The target is a class I SAM-dependent methyltransferase from Burkholderiaceae.

Target sequence, possibly a single domain of the protein: MDKAEFDSFADEYLALHTKNISASGEGPAFFAEYKIRDIAEEMERRNAVPARMLDFGAGVGTSVPWVRQYLPAAQLTCADVSERSLELAKSRFADDARFVHFDGRTLPFEPGEFDLAYAMCVFHHIDHAEHVSLLRELHRVVGARGTLVIFEHNPYNPLTVRAVNTCEFDVNARLITASRMQRACRDAGFTDVQVRYRIFFPHALAALRPLEKYLTHVPLGAQYAVYATGA

Starting nanobody (VHH), numbered sequentially along the chain: EVQLVESGGGVVQPGGSLRLSCAASGFTVSKVGMSWVRQAPGKGPEWVSYIFPLLGTTRYADSVKGRFTISRDNSKNTLYLQMNSLRPEDTALYYCAKPVRRNWNEVYWLSSQGTLVTVSS

Co-folded model of the target and the binder:
């Protein structure tokens, strides 16, 4: 590699402002860590180093310390409609991520600004009629080679359905099947839309969790992840 | 305190081999992505190789593919660069590097003094 190639590659790494913080019997930190680690492992399998990442619907920044740990070179932007949630996230994580408010319709970013965007249990709070338009915005900001990752509850897992029905989740929460999410992603312009089921084993069976990587096509995990590529 | 100590450099003839070591302290090598970088006399830094933290996937500059192998030994917290089929143009100061975040939009590469590799007959 010549100096110009190294300078370009090194500049991407140096410009990464990365950088450098419950029904299953696990706390909220376990679920955020699980999801970010899942993303990091998949990016390694793809031999990809995401430089610019978007947390869509970041809330209070629960993912931020795990991105710092597992993807320390990535520049993280956290977007949310709740200014209050972003103020709390910023008070805790200002050195680790950028926090950006948006109106819930249009993301204030340029096309292709991010190599990877993720949404962790966000879409079940959004009216299903608005899913495709928001996914089109995500498609625009990740660009043709970018990756979108969506984690959602699996409505076909009986324990997940019971937990939703008995734990008094938000009355407006509407669970989304993996098939519906796949169709919405395709309608928004994403390609190579893959579903992987996650979180099969509760804390009491945590020793079996290393086997979950072999179960990703079995539709009984407590959550699923959709991995999609921009086109 | 984070420290990186490189060793294993020396003078070797063309076609020869060397193994460089980077002993790390103050952090766990397997939890971050690590790079080897080299700087030939009178030239700027050139990225050589990278190892991903979780699965240990590796990447190489085109100029060294097939000849160099990055690896790590987590029990010794040490990064390695095996260099085979060395050429005179591989003559450089070699150093390992880790990213360090200064703030949300500033990351720099922490490195140390490096170890000199000279390939000459």
């Amino acid at each position: 590699m010549d100096k110009a190639e190294f300078d370009s590659f090194a500049d991407e790494y140096l410009a990464l402002h990365t950088k450098n913080i419950s029904a299953s019997g696990e706390g909220p930190a376990f679920f955020a860590e699980y999801k970010i680690r899942d993303i990091a492992e998949e990016m390694e399998r793809r031999n990809a180093v995401p430089a610019r990442m978007l947390d869509f619907g970041a809330g209070v920044g629960t993912s931020v310390p795990w991105v710092r740990q597992y993807l320390p070179a990535a520049q993280l932007t956290c977007a949310d409609v709740s200014e209050r949630s972003l103020e709390l996230a910023k008070s805790r994580f200002a050195d680790d991520a950028r926090f950006v408010h948006f109106d819930g319709r249009t993301l204030p970013f340029e096309p292709g600004e991010f190599d990877l965007a993720y949404a962790m249990c966000v879409f079940h709070h959004i009216d299903h009629a608005e899913h495709v338009s928001l996914l089109r915005e995500l498609h625009r900001v990740v660009g043709a080679r970018g990756t979108l990752v969506i984690f959602e509850h699996n409505p076909y897992n009986p324990l997940t359905v019971r937990a939703v029905n008995t734990c008094e989740f938000d009355v407006n929460a509407r669970l989304i099947t993996a098939s519906r999410m796949q169709r919405a992603c395709r309608d928004a312009g994403f390609t190579d839309v893959q579903v992987r089921y996650r979180i099969f084993f509760p804390h009491a069976l945590a020793a079996l969790r290393p086997l979950e990587k072999y179960l990703t096509h079995v539709p009984l995990g407590a959550q699923y992840a959709v991995y999609a590529t921009g086109a | 305190e984070v420290q990186l100590v490189e060793s294993g450099g020396g003078v070797v003839q063309p076609g020869g081999s060397l193994r460089l070591s980077c002993a790390a302290s103050g952090f766990t090598v397997s939890k971050v992505g690590m790079s080897w970088v080299r700087q030939a006399p009178g030239k700027g830094p050139e990225w050589v190789s990278y190892i991903f933290p979780l699965l240990g996937t590796t990447r190489y500059a085109d100029s060294v593919k097939g000849r160099f192998t990055i690896s790590r030994d987590n029990s010794k917290n040490t990064l390695y660069l095996q260099m085979n089929s060395l050429r005179p143009e591989d003559t450089a100061l070699y150093y390992c590097a880790k990213p360090v975040r200064r703030n949300w939009n500033e990351v720099y590469w922490l490195s140390s003094q490096g170890t000199l590799v000279t390939v000459s007959s």

Every structure described here is a computed model, and every outcome is a prediction rather than a measurement.

The first step swaps R101Y in the nanobody, and predicted binding is greatly reduced. In the starting design, the R101 side chain hydrogen bonds to the backbone of target P72 and A74. With tyrosine there, the model cannot place the binder reliably. A rigid ring with a single hydroxyl probably cannot reproduce the bonds of a long, flexible arginine. The starting design remains the incumbent, the best design so far.

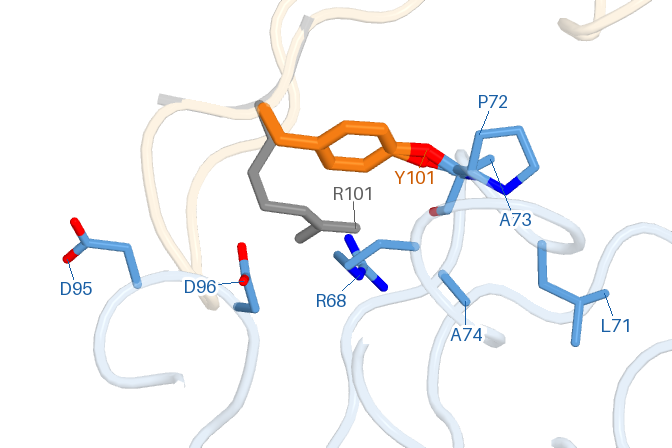
R101Y is shown with the old side chain in gray, the new one in orange, and target residues including R68, P72 and A74 in blue. Throughout, dashed lines are the polar contacts of just the one model drawn; a bond that most other predictions lack is treated as absent in the text.

Pairing R101Y with N105D gives a variant that is predicted to bind far worse than the incumbent. Binder N105 only grazes target Q75 to begin with, and the double variant has no dependable pose. The aspartate does not make up for replacing the arginine, and neither swap is kept.

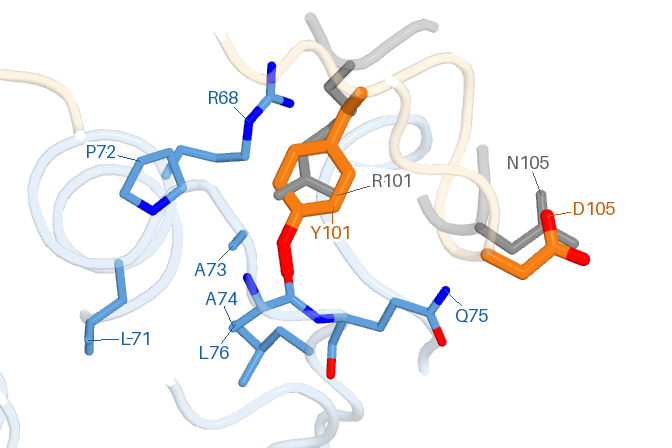
R101Y and N105D appear with target R68 and the stretch from L71 to L76.

The next step, N103W with W104E, is predicted to be deleterious and is dropped. Binder W104 lies against target A97 and R98 and forms a main-chain hydrogen bond with D95, which binder N103 just brushes. The variant's placement is uncertain. Losing the tryptophan's broad surface at 104 is a plausible cause, but the new bulk at 103 could also contribute.

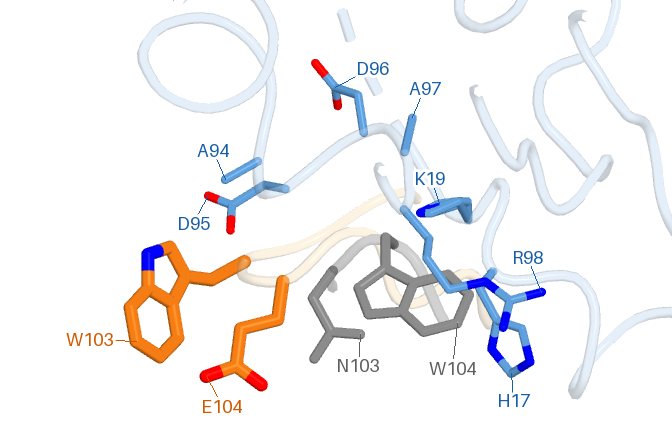
N103W and W104E are overlaid on the incumbent's pose, with target H17, K19 and A94 through R98.

With N105D and V107I, predicted binding is essentially unchanged. Binder D105 makes a backbone hydrogen bond to target Q75, and I107 rests against target A73 and Q75, where the valine had no consistent partner. The binder also shifts its position, so the added contacts may reflect a different fit of similar quality. The incumbent stays.

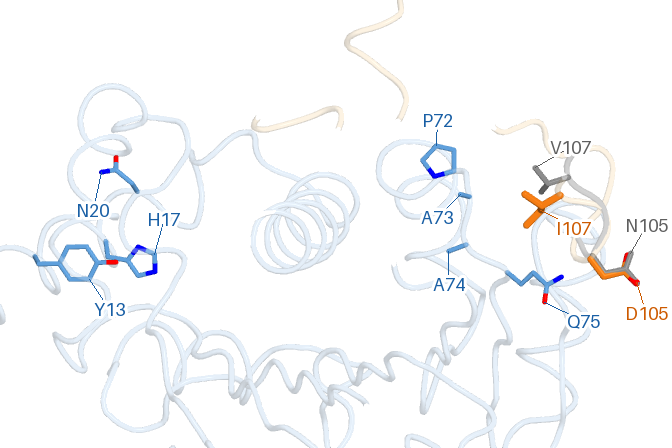
N105D and V107I are drawn with nearby target residues, including P72 through Q75.

The combination of N103G and W104Y is predicted to be neutral and is not carried forward. Glycine, like asparagine, hardly reaches target D95. Y104 keeps the packing against target A97 and R98, although the main-chain bond to D95 is gone. Another aromatic ring therefore seems adequate here, at least next to a glycine.

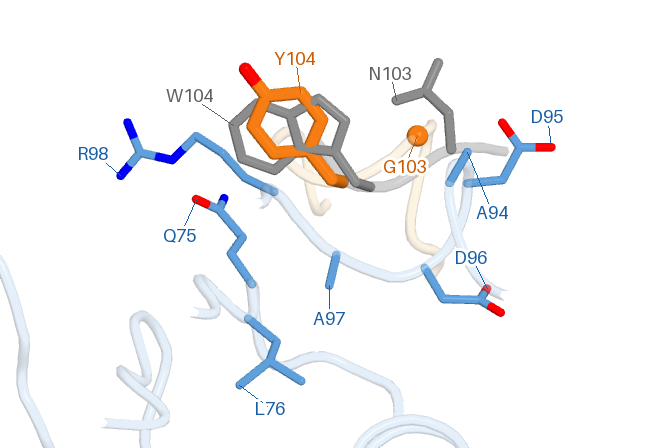
N103G and W104Y are shown beside target Q75, L76 and A94 through R98.

L55S is predicted to diminish binding sharply. Binder L55 lies along E41 and E44 of a target helix, and its backbone hydrogen bonds to E44. The serine variant settles into no trustworthy pose. Glutamates have nonpolar stems beneath their charged tips, and serine is probably too small and polar to cover them as leucine does. L55 stays.

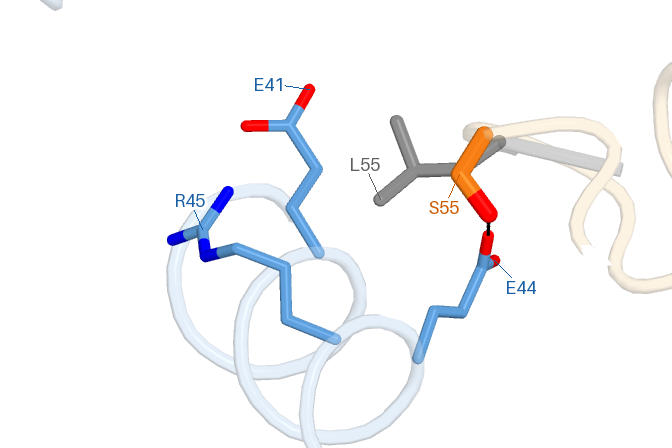
L55S is shown with target E41, E44 and R45.

The E106W variant is inferior by the score and is set aside. Binder E106 has no persistent contact with the target, yet with tryptophan in its place the complex is no longer modelled with confidence. The contacts do not explain this result.

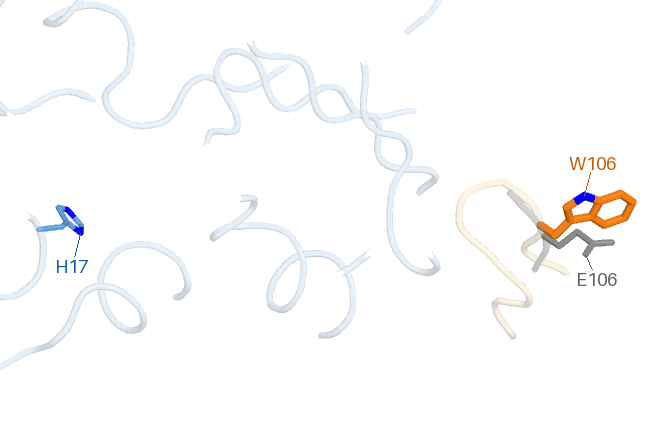
E106W appears alongside target H17.

When R101S and R102K are made together, predicted binding is reduced. Binder R102 has no regular partner on the target, whereas R101 bonds to the backbone of target P72 and A74. The variant cannot be positioned reliably. Serine's short reach is the likelier cause, though this step does not separate the swaps. Both arginines remain.

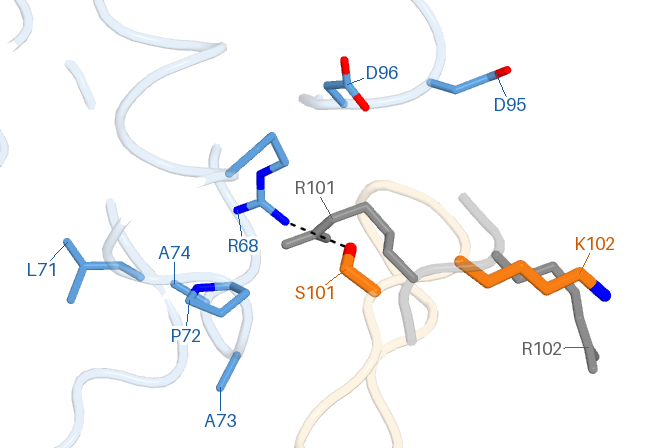
R101S and R102K are drawn with target residues including P72, A74, D95 and D96.

R59S is predicted to boost binding. Binder R59 simply leans on N47 in a target loop, while S59 hydrogen bonds to it. Elsewhere, binder L54 gains packing against target R37. A small hydroxyl side chain may suit the asparagine's amide better and let the neighboring surfaces settle together. This variant becomes the incumbent.

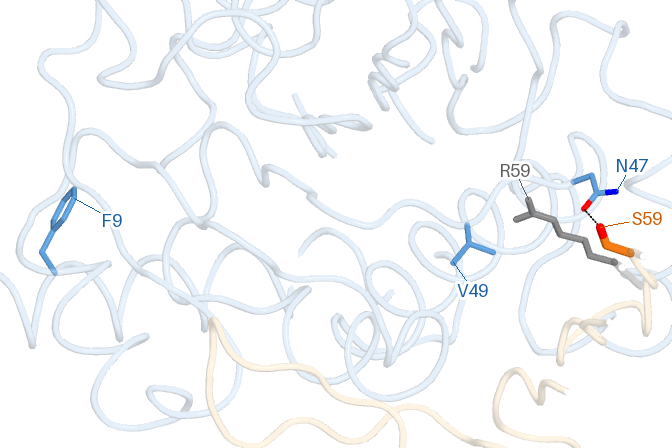
R59S is shown with target F9, N47 and V49.

On that background, Y50L is predicted to bind about equally well. The tyrosine sits against target V49, which the leucine scarcely reaches. Full contact from the ring thus appears dispensable, at least when a hydrophobic side chain remains. The incumbent keeps Y50.

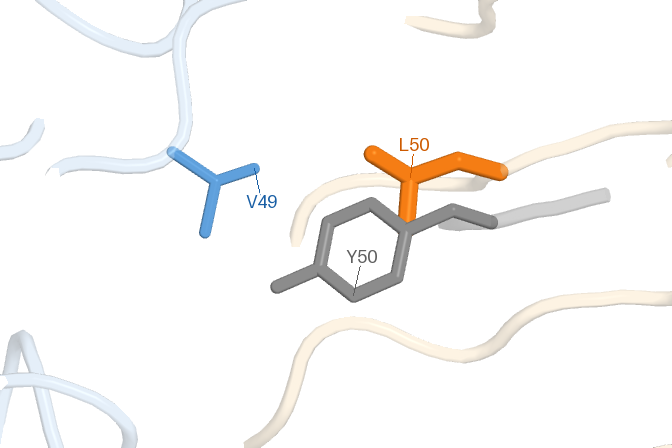
Y50L is drawn next to target V49.

The N103R swap makes the design superior by the score, and it is carried forward. Both the old and new side chains make only glancing contact with target D95. A positive charge near that aspartate could be favorable, but no salt bridge is seen, and the contacts alone do not account for the gain.

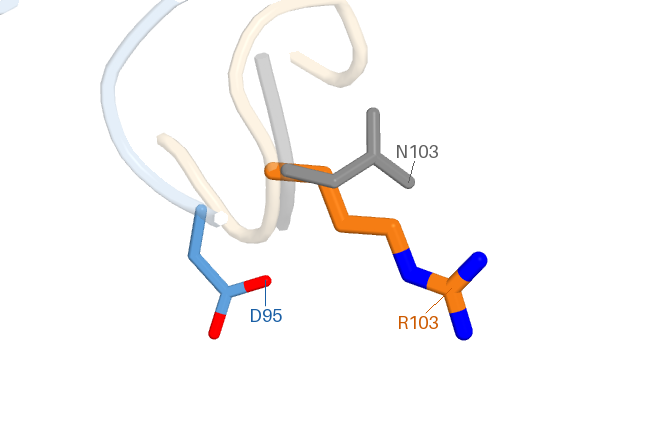
N103R appears with target D95.

R101V is predicted to bind worse. In the incumbent, R101 lies against target R68 and P72 and bonds to the backbone of P72 and A74. Valine loses those bonds and only skims R68 and P72. It also removes a positive charge close to R68, but the arginine's reach and hydrogen bonds apparently outweigh any repulsion. R101 is retained.

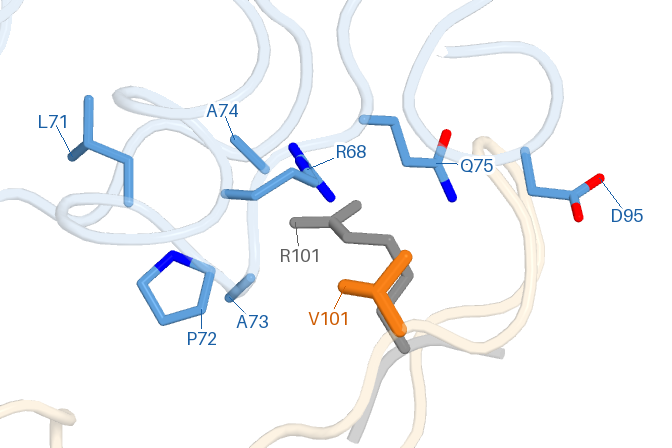
R101V is shown among target R68, L71 through Q75, and D95.

A step combining Y50T and L54I is predicted to be strongly deleterious. T50 loses the tyrosine's contact with target V49, and binder F52 comes away from target N47 and A48. I54 preserves the leucine's packing on target R37, A40, E41 and Y70, along with the backbone bond to E44. The losses point to a loosened hold on the target's N47 to V49 loop, although neither swap can be blamed alone. Both are discarded.

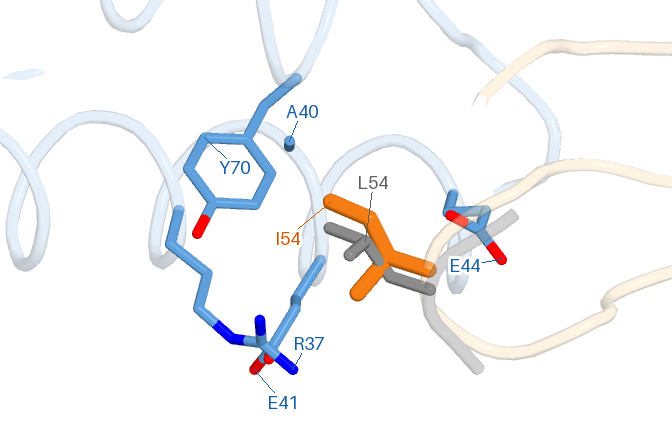
L54I is drawn with target R37, A40, E41, E44 and Y70.

With R101D, predicted binding is greatly reduced. An aspartate might be expected to pair with target R68, but the variant yields no reliable pose. Its short side chain cannot donate the hydrogen bonds that arginine gives to the backbone of target P72 and A74. Loss of these bonds would also fit the tyrosine, serine and valine results. The incumbent stands.

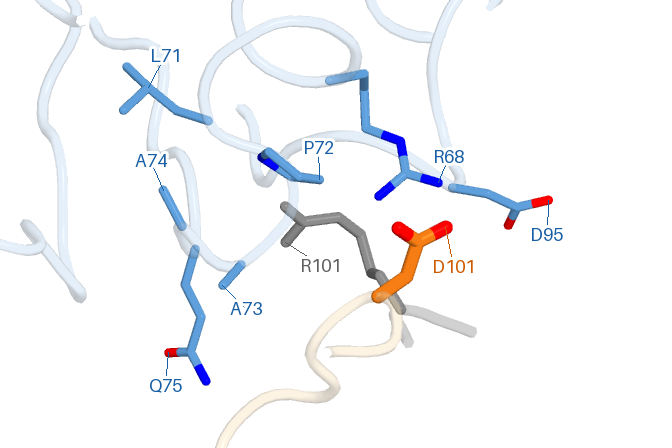
R101D is overlaid on the incumbent's pose, with target residues including R68, P72 and A74.

P53N and T57L together are predicted to be beneficial, and both enter the incumbent. Binder P53 only brushes target E44, whereas N53 hydrogen bonds to the backbone of target Y70. L57 keeps the threonine's contact with target E44 and extends to R45, plausibly covering more of their nonpolar stems. Binder V32 also comes to rest on target P72. Either swap, or both, could supply the gain.

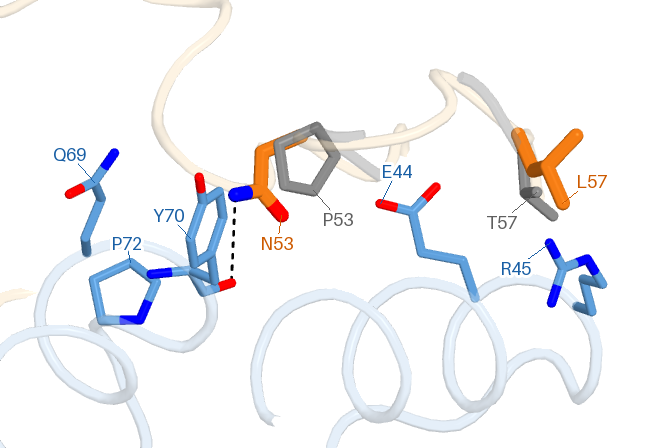
P53N and T57L are shown with target E44, R45, Q69, Y70 and P72.

With G33I and N53P, predicted binding is improved, and the pair is adopted. I33 reaches target V49, adding hydrophobic contact where glycine made no steady contact. The restored proline gives up the bond to target Y70 and again just grazes E44. Binder L54 gains packing on target E44, as does binder P99 on target P72, and R101 recovers its bond to target A74. In exchange, binder V32 leaves P72, F52 leaves A48, and G56 loses its backbone bond to E44. The isoleucine is an appealing explanation, but it is not tested alone.

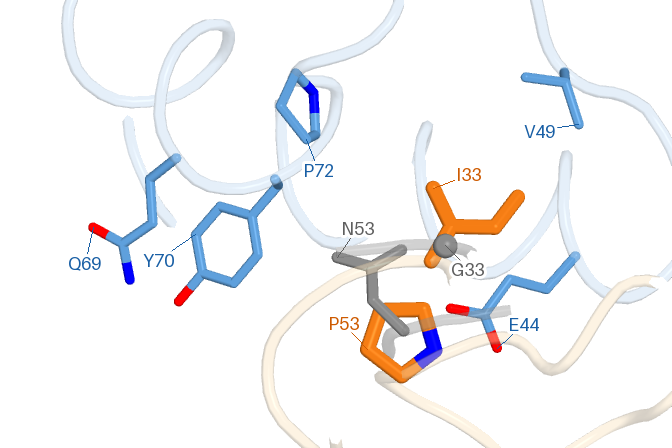
G33I and N53P are drawn with target E44, V49, Q69, Y70 and P72.

The best design overall carries G33I, T57L, R59S and N103R. It is predicted to bind far better than the start, and its interface is modelled with confidence.

Final nanobody: EVQLVESGGGVVQPGGSLRLSCAASGFTVSKVIMSWVRQAPGKGPEWVSYIFPLLGLTSYADSVKGRFTISRDNSKNTLYLQMNSLRPEDTALYYCAKPVRRRWNEVYWLSSQGTLVTVSS

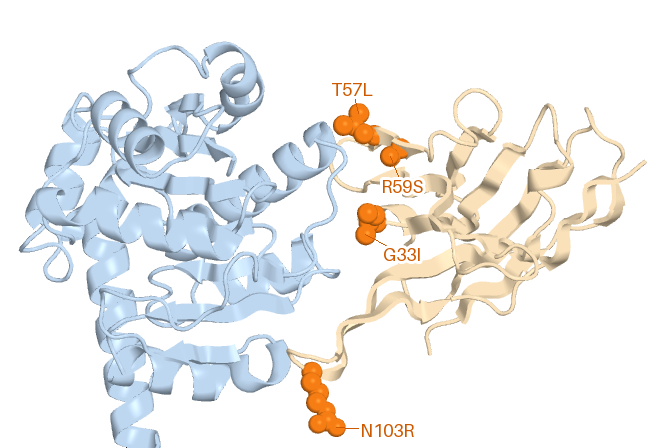
The whole final complex is shown with the target in pale blue, the binder in pale orange, and side chains that differ from the start as orange spheres.

Against this target, the predictions favor nonpolar side chains along the helix from R37 to R45, despite its many charges. Binder leucines at 54, 55 and 57 cover this surface, while the backbone at 54 and 55 bonds to target E44. On the adjoining target loop, they favor hydrophobic residues around V49, here binder I33, Y50 and F52, and a small hydrogen-bonding residue at binder 59 facing target N47.

At the target's P72 to Q75 stretch, the clearest preference is for arginine at binder 101, bonding to the target backbone, with further contacts from binder P99, N105 and V107. An aromatic residue at binder 104 suits target A97 and R98, and arginine is preferred to asparagine at binder 103, for reasons that remain uncertain.

The changes to avoid, by these predictions, are replacing R101, shrinking L55 to serine and putting tryptophan at 106, along with the pairs N103W with W104E and Y50T with L54I.